An aspartate on a loop, just past a pair of helical leucines, places a negative charge beside a hydrophobic patch on the target, an XRE-family helix-turn-helix transcriptional regulator from Enterobacterales. The binder is a nanobody that meets this surface with all three of its binding loops, CDR1 to CDR3. However plausible they seem, the structures and binding effects described here are computed predictions, not measurements.

The target sequence is: MVPKRLKEARMEAGLSQAKLSQLLSVEEGVNTRSRFSSYEVGRTEPPFSLVKKIAELLDYPANYFYTEDDDFAKAVLQFHRERTDPESNPHYNSVVIEARKLSSKLDKVRKTVAQLNEYLKE

The starting nanobody is: EVQLQASGGGFVQPGGSLRLSCAASGSTFNPPAVGWFRQAPGKEREFVSAIYVRRPGVSYYADSVKGRFTISRDNSKNTVYLQMNSLRAEDTATYYCAPAYKLGGIILVDYWGQGTQVTVSS

Predicted complex (target, then binder):
Amino acid sequence: MVPKRLKEARMEAGLSQAKLSQLLSVEEGVNTRSRFSSYEVGRTEPPFSLVKKIAELLDYPANYFYTEDDDFAKAVLQFHRERTDPESNPHYNSVVIEARKLSSKLDKVRKTVAQLNEYLKE
Amino acid sequence: EVQLQASGGGFVQPGGSLRLSCAASGSTFNPPAVGWFRQAPGKEREFVSAIYVRRPGVSYYADSVKGRFTISRDNSKNTVYLQMNSLRAEDTATYYCAPAYKLGGIILVDYWGQGTQVTVSS
């Protein structure tokens, strides 16, 4: 497991290591706060069964916690958050369409400004 | 720790409507989900509705409120709403909102803040 991924996910949820351990203890029945400190600095390896529970609890894809490359980890997380949209959120398609329209409009404006700048150099 | 505040309660006649608000105080807050719960006098606290705040279009309702209540989120204000329509006397309760965490088919709540009173009376 990549230790900084655990810290990132926990901190996004606004949870202390103790509070995350407490929420997970409902299933495990064991105080794990000191284990979470060890996991986040990379001294010990959490079992995959625990990582799956953490992923479910925080609504992260489990593979995020095993992704070393920062840019790929962000892409994995973004895919997880966007993938549920097209069929379960009709607003998602309209947002994507608006983003594409804005991007196209910005490109046209940039080209027009560049043409104007060339014209005015004279 | 995240602090959520429920507001918007009041008195309403049967068949009426109310809109409850749940807002984070003071800081950026991004739990995986926000849940609404209610407790009538002398009864146990029960689940009403939940919405995932990081994945669009994912919401859940207790059977007793399905079709009458709508949970929604205002991304610009970081606020979750519960629109309660066709209110009945049995909807009378103190309503609470809280950060919610799903694990193994159950919804866990970190802490309970002050609730807002909803009274439906003829």

Residues are numbered sequentially along each chain, not by an antibody convention. Each candidate is made from, and compared with, the best design so far, called the template.

The first candidate has tryptophan in place of Tyr52, a CDR2 residue that rests against the target's Asp59. By the model, it is about as likely to bind as the template, and tyrosine stays. Tryptophan meets the same aspartate, so the larger ring appears to add nothing.

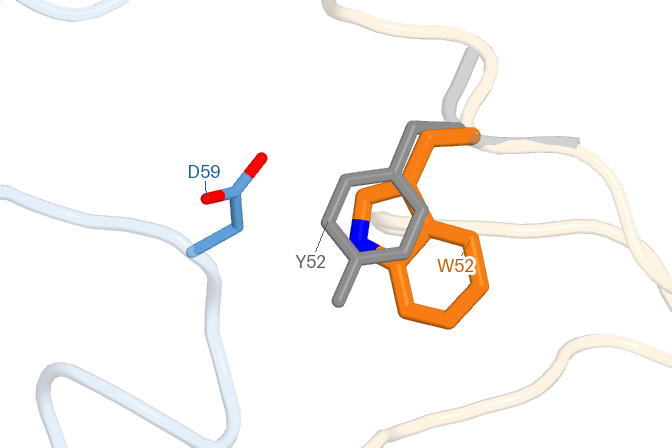
Tryptophan in place of Tyr52 near target Asp59, with the old side chain gray, the new one orange and target residues blue. The close-ups each come from a single predicted structure, whose polar contacts are dashed; some don't hold up in repeat predictions, and the text doesn't count them.

Isoleucine in place of Pro56 alters a CDR2 residue that lies against the target's Asn89. The predicted chance of binding is essentially unchanged, and the edit is not kept. Isoleucine only grazes target Thr84 and Asp85, which suggests that neither the proline's rigidity nor its contact is critical.

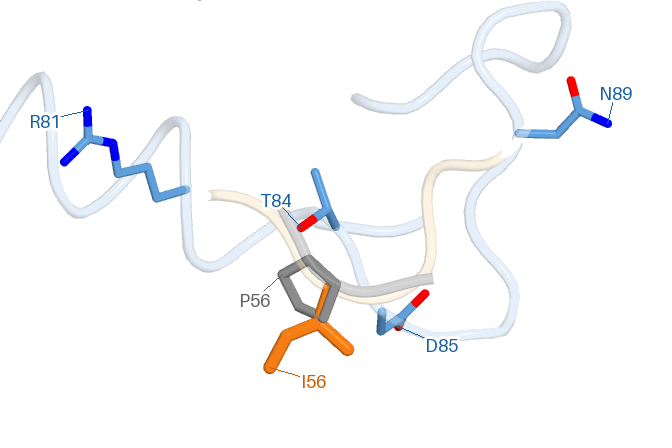
Isoleucine in place of Pro56, with target Arg81, Thr84, Asp85 and Asn89.

The next candidate combines serine in place of Asn30, in CDR1, with aspartate in place of Gly57, in CDR2. Both old residues are peripheral, the asparagine brushing target Glu12 and Ala13 and the glycine target Ser88 and Asn89. The model finds this candidate more likely to bind, and it becomes the template. The new contacts are also faint: Ser30 adds target Gly14, while Asp57 grazes target Thr84. Meanwhile the binder's Arg54 loses a hydrogen bond to the backbone of target Leu58, and its Arg55 fits less closely against target Asp59, though their salt bridge persists. These contacts do not explain the gain, and neither edit can be credited alone.

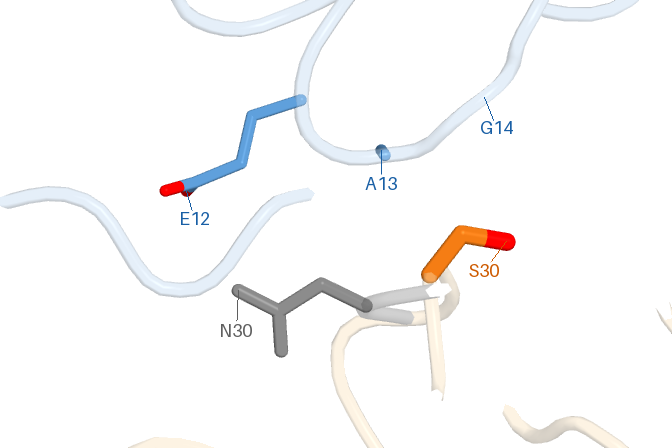
Serine in place of Asn30, with target Glu12, Ala13 and Gly14.

Serine in place of Arg55 is then paired with isoleucine in place of Leu103. The CDR2 arginine, besides its salt bridge to target Asp59, hydrogen-bonds to target His80 and lies along both that histidine and Arg81; the CDR3 leucine touches target Glu27, Lys53 and Leu57. Binding becomes far less likely in the model. Isoleucine keeps the leucine's partners, whereas serine makes only a hydrogen bond to Asp59. The lost charge and reach of the arginine are the probable cause, although the edits are not separated.

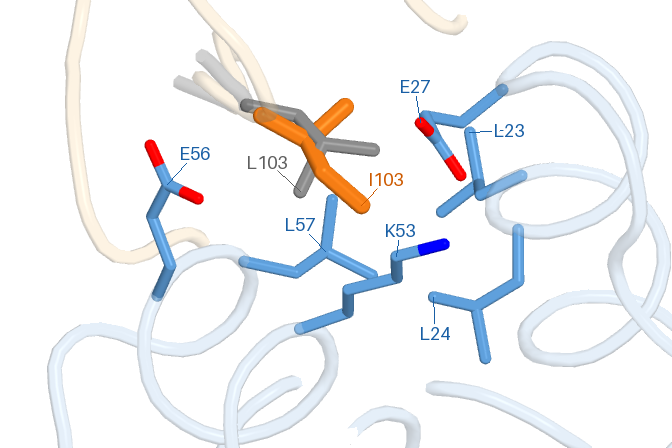
Isoleucine in place of Leu103, with target residues including Glu27, Lys53 and Leu57.

Another pairing puts phenylalanine in place of Ser30, which skims target Glu12 to Gly14, and histidine in place of Arg55, the partner of target Asp59. This candidate is far less likely to bind, by the model, and no reliable arrangement of the complex emerges. Histidine is shorter than arginine and mostly uncharged at neutral pH, so it plausibly cannot sustain the salt bridge, but the bulky phenylalanine may also contribute.

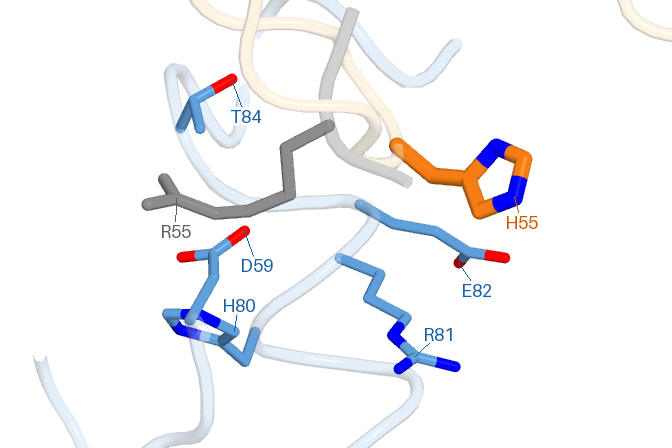
Histidine in place of Arg55, overlaid on the template's pose, with target residues including Asp59, His80 and Arg81.

Glutamine in place of Ser30, at the same edge of the site, comes with aspartate in place of Leu108, a CDR3 residue touching target Val26. The model rates binding far less likely and cannot place the nanobody with confidence. A carboxylate is costly to strip of water beside a hydrophobic surface, which makes the aspartate the stronger suspect without clearing the glutamine.

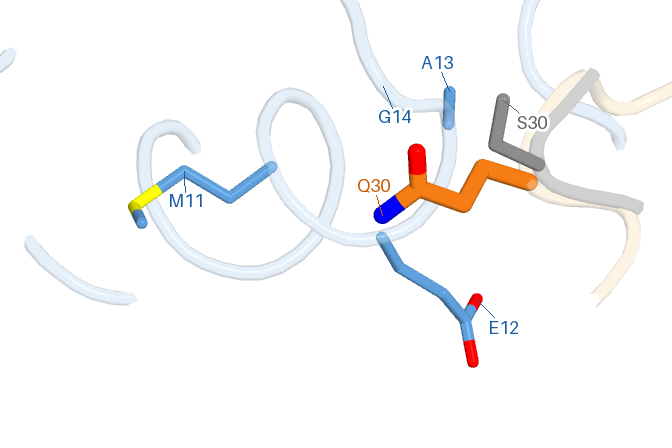
Glutamine in place of Ser30, with target Met11, Glu12, Ala13 and Gly14.

Leucine in place of Arg55 changes only the residue that engages target Asp59, His80 and Arg81. The predicted likelihood of binding falls steeply, leaving no dependable pose to inspect. Leucine offers hydrocarbon but neither charge nor side-chain hydrogen bonds, so nonpolar contact alone seems insufficient here.

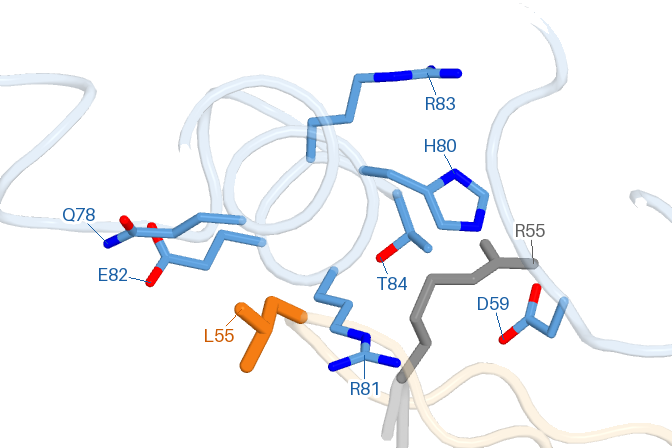
Leucine in place of Arg55, overlaid on the template's pose, with target residues including Asp59, His80 and Arg81.

One position earlier in CDR2, glutamate in place of Arg54 reverses a charge in mixed surroundings: the arginine forms a salt bridge with target Glu12 but also lies against the positive target Arg81. By the model, the candidate is far less likely to bind. Its contacts cannot be assigned, but repulsion from Glu12 presumably outweighs any attraction to Arg81.

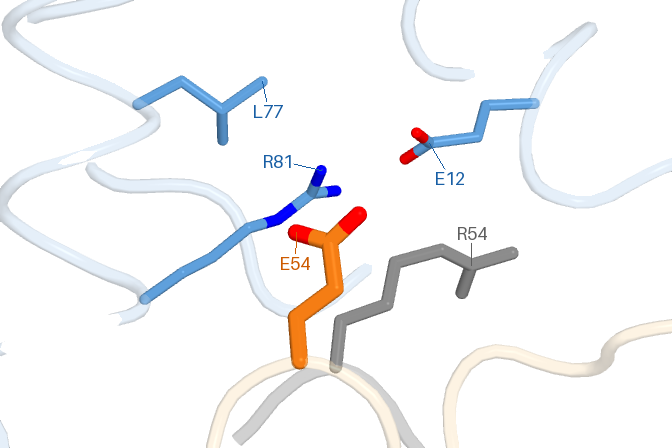
Glutamate in place of Arg54, overlaid on the template's pose, with target Glu12, Leu77 and Arg81.

Proline in place of Arg54 puts a neutral ring where the arginine meets target Glu12 and Arg81. Predicted binding is again far less likely, and the pose is uncertain. Proline may distort the loop, but both edits at this position remove the positive partner of Glu12, which is the simplest shared explanation.

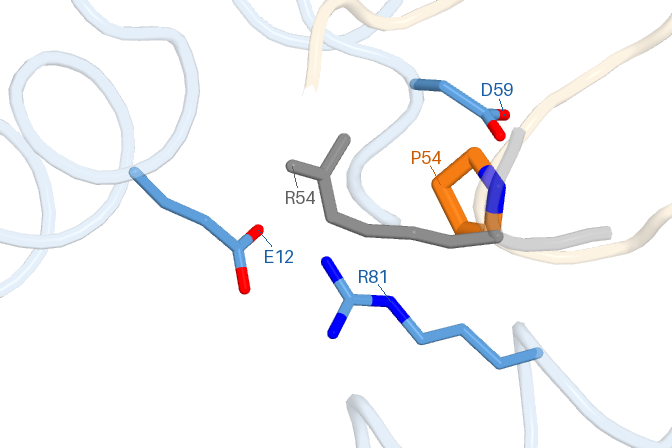
Proline in place of Arg54, overlaid on the template's pose, with target Glu12, Asp59 and Arg81.

Glutamine in place of Arg55 offers a polar, fairly long side chain where the arginine contacts target Asp59, His80 and Arg81. The model judges it far less likely to bind and settles on no trustworthy complex. Since leucine fares similarly, as do the candidates bearing serine and histidine, the position appears to need a positive charge on a long side chain.

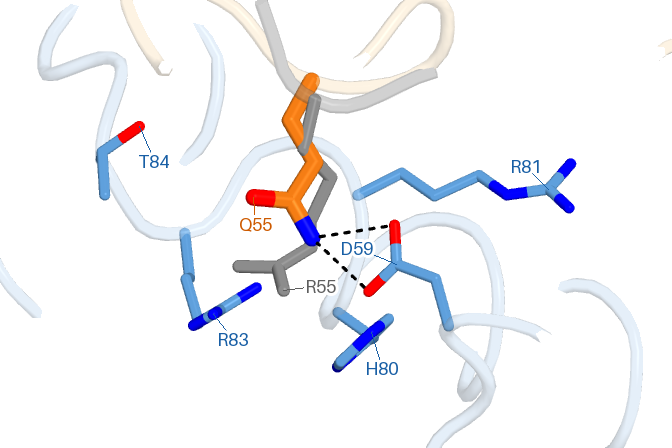
Glutamine in place of Arg55, with target residues including Asp59, His80 and Arg81.

Proline in place of Tyr52 is combined with glutamate in place of Asp110. The tyrosine leans on target Asp59, and the CDR3 aspartate forms a salt bridge with target Lys19. Together the edits make binding far less likely, by the model, with no credible pose. Glutamate preserves the charge, whereas proline removes both an aromatic ring and a backbone hydrogen-bond donor, so proline is the likelier cause, though this is not isolated.

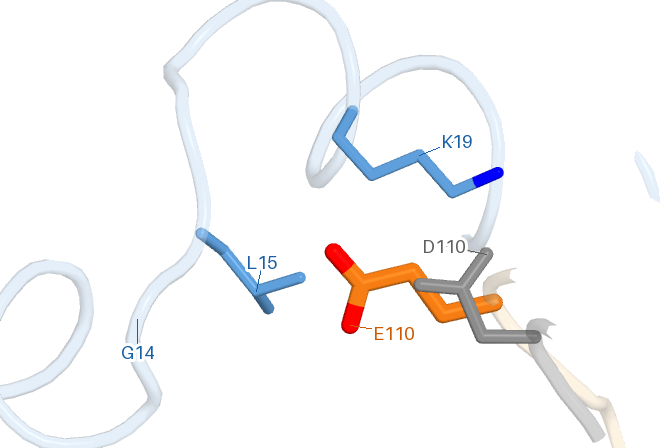
Glutamate in place of Asp110, with target Gly14, Leu15 and Lys19.

Glutamate in place of Tyr101 edits the CDR3 residue that covers target Leu15, Leu23 and Leu57. The modelled chance of binding drops sharply. The new contacts cannot be read with confidence, but a leucine patch offers a charge no partner, and the loss of the broad ring probably compounds the cost.

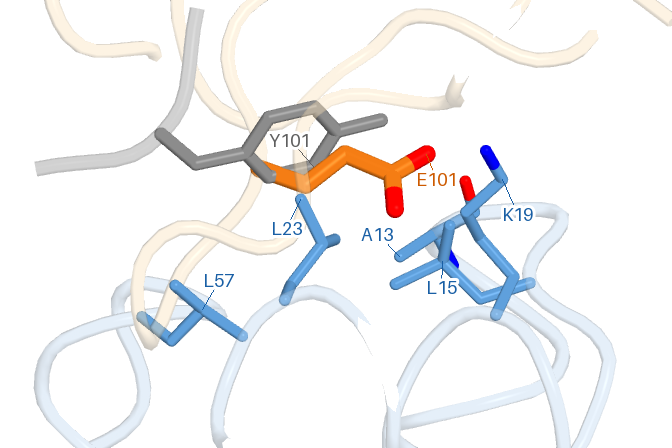
Glutamate in place of Tyr101, overlaid on the template's pose, with target residues including Leu15, Leu23 and Leu57.

Tryptophan in place of Asp110 exchanges the partner of target Lys19 for a large aromatic residue. This candidate is less likely to bind, by the model, so the template still carries only the Ser30 and Asp57 edits. Tryptophan spreads across target Lys19, Gln22 and Leu23, but the wider contact apparently does not repay the lost salt bridge.

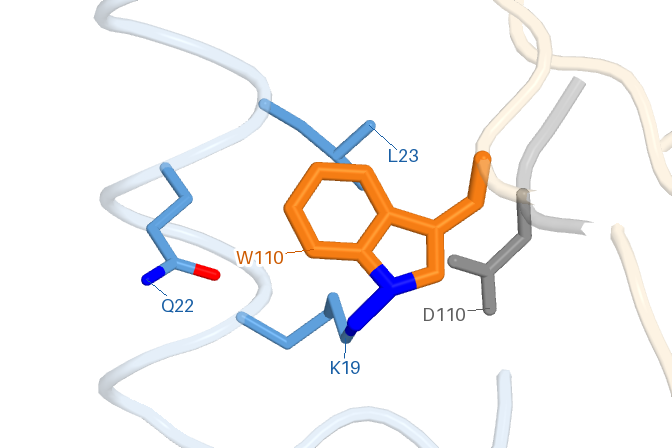
Tryptophan in place of Asp110, with target Lys19, Gln22 and Leu23.

Phenylalanine in place of Leu108 enlarges the hydrophobic residue that touches target Val26. The model makes this candidate more likely to bind, and it is adopted as the template. The nanobody shifts, and the ring settles against target Leu57. The binder's Arg54 gains a hydrogen bond to the backbone of target Glu12, its framework Tyr60 meets target Pro90, and the backbone of its Gly105 bonds to target Glu56. The benefit may therefore come from reseating the interface as well as from the ring itself.

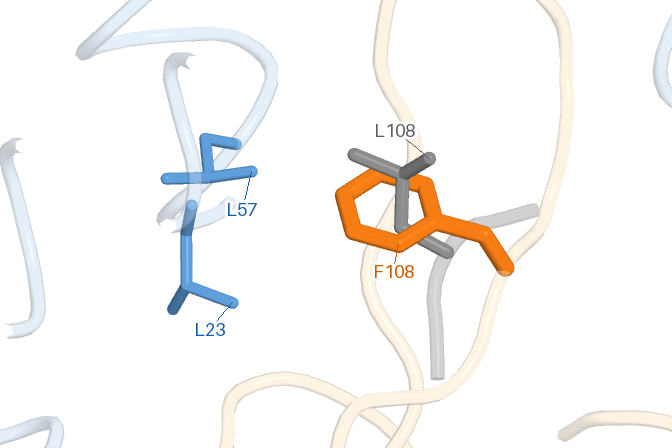
Phenylalanine in place of Leu108, with the previous binder overlaid on the new pose beside target Leu23 and Leu57.

A further candidate has phenylalanine in place of Tyr101, which now contacts target Leu23 and Leu57, and leucine in place of Phe108, which shares that Leu57. Binding is less likely, by the model, and neither edit is kept. The pose moves again: Phe101 covers target Leu15, Leu23 and Leu57, Leu108 meets target Leu23, and the binder's Lys102 gains a salt bridge to target Glu56. However, the contacts just acquired by the binder's Arg54, Tyr60 and Gly105 disappear. Reverting position 108 could account for the decline, so the worth of the tyrosine hydroxyl remains unclear.

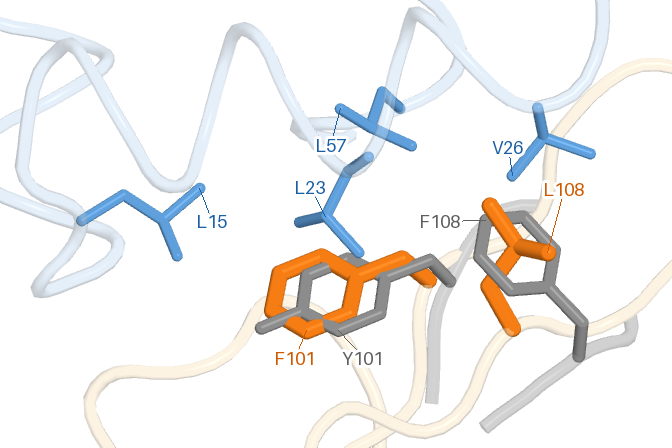
Phenylalanine in place of Tyr101 and leucine in place of Phe108, with target Leu15, Leu23, Val26 and Leu57.

The best design overall thus carries serine in place of Asn30, aspartate in place of Gly57 and phenylalanine in place of Leu108. By the model, it is far more likely to bind than the starting nanobody, although its interface is predicted with only moderate confidence.

Its sequence is: EVQLQASGGGFVQPGGSLRLSCAASGSTFSPPAVGWFRQAPGKEREFVSAIYVRRPDVSYYADSVKGRFTISRDNSKNTVYLQMNSLRAEDTATYYCAPAYKLGGIIFVDYWGQGTQVTVSS

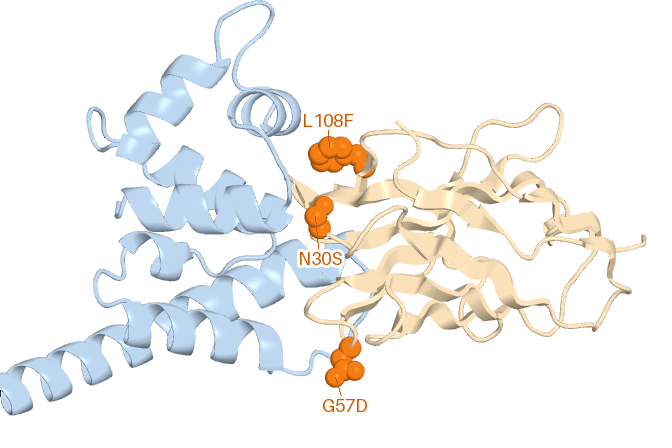
The final complex, with the target pale blue, the binder pale orange and the side chains that differ from the start as orange spheres.

The predictions favor a binder that answers this target's charges while covering its leucines. In CDR2, that means arginine at position 54 for target Glu12 and at position 55 for target Asp59 and His80. In CDR3, it means aromatic residues over the leucine patch, tyrosine at 101 and phenylalanine at 108, with aspartate at 110 facing target Lys19. The backbones of the binder's Gly104 and Gly105 also bond to target Glu56, though no edit tests them. Ser30, which in the final complex hydrogen-bonds to the backbone of target Ala13, is favored together with the binder's Asp57, while tryptophan at 52 and isoleucine at 56 are tolerated without gain. The predictions argue against replacing either arginine, trading the Lys19 salt bridge for bulk, or bringing acidic side chains onto the hydrophobic patch.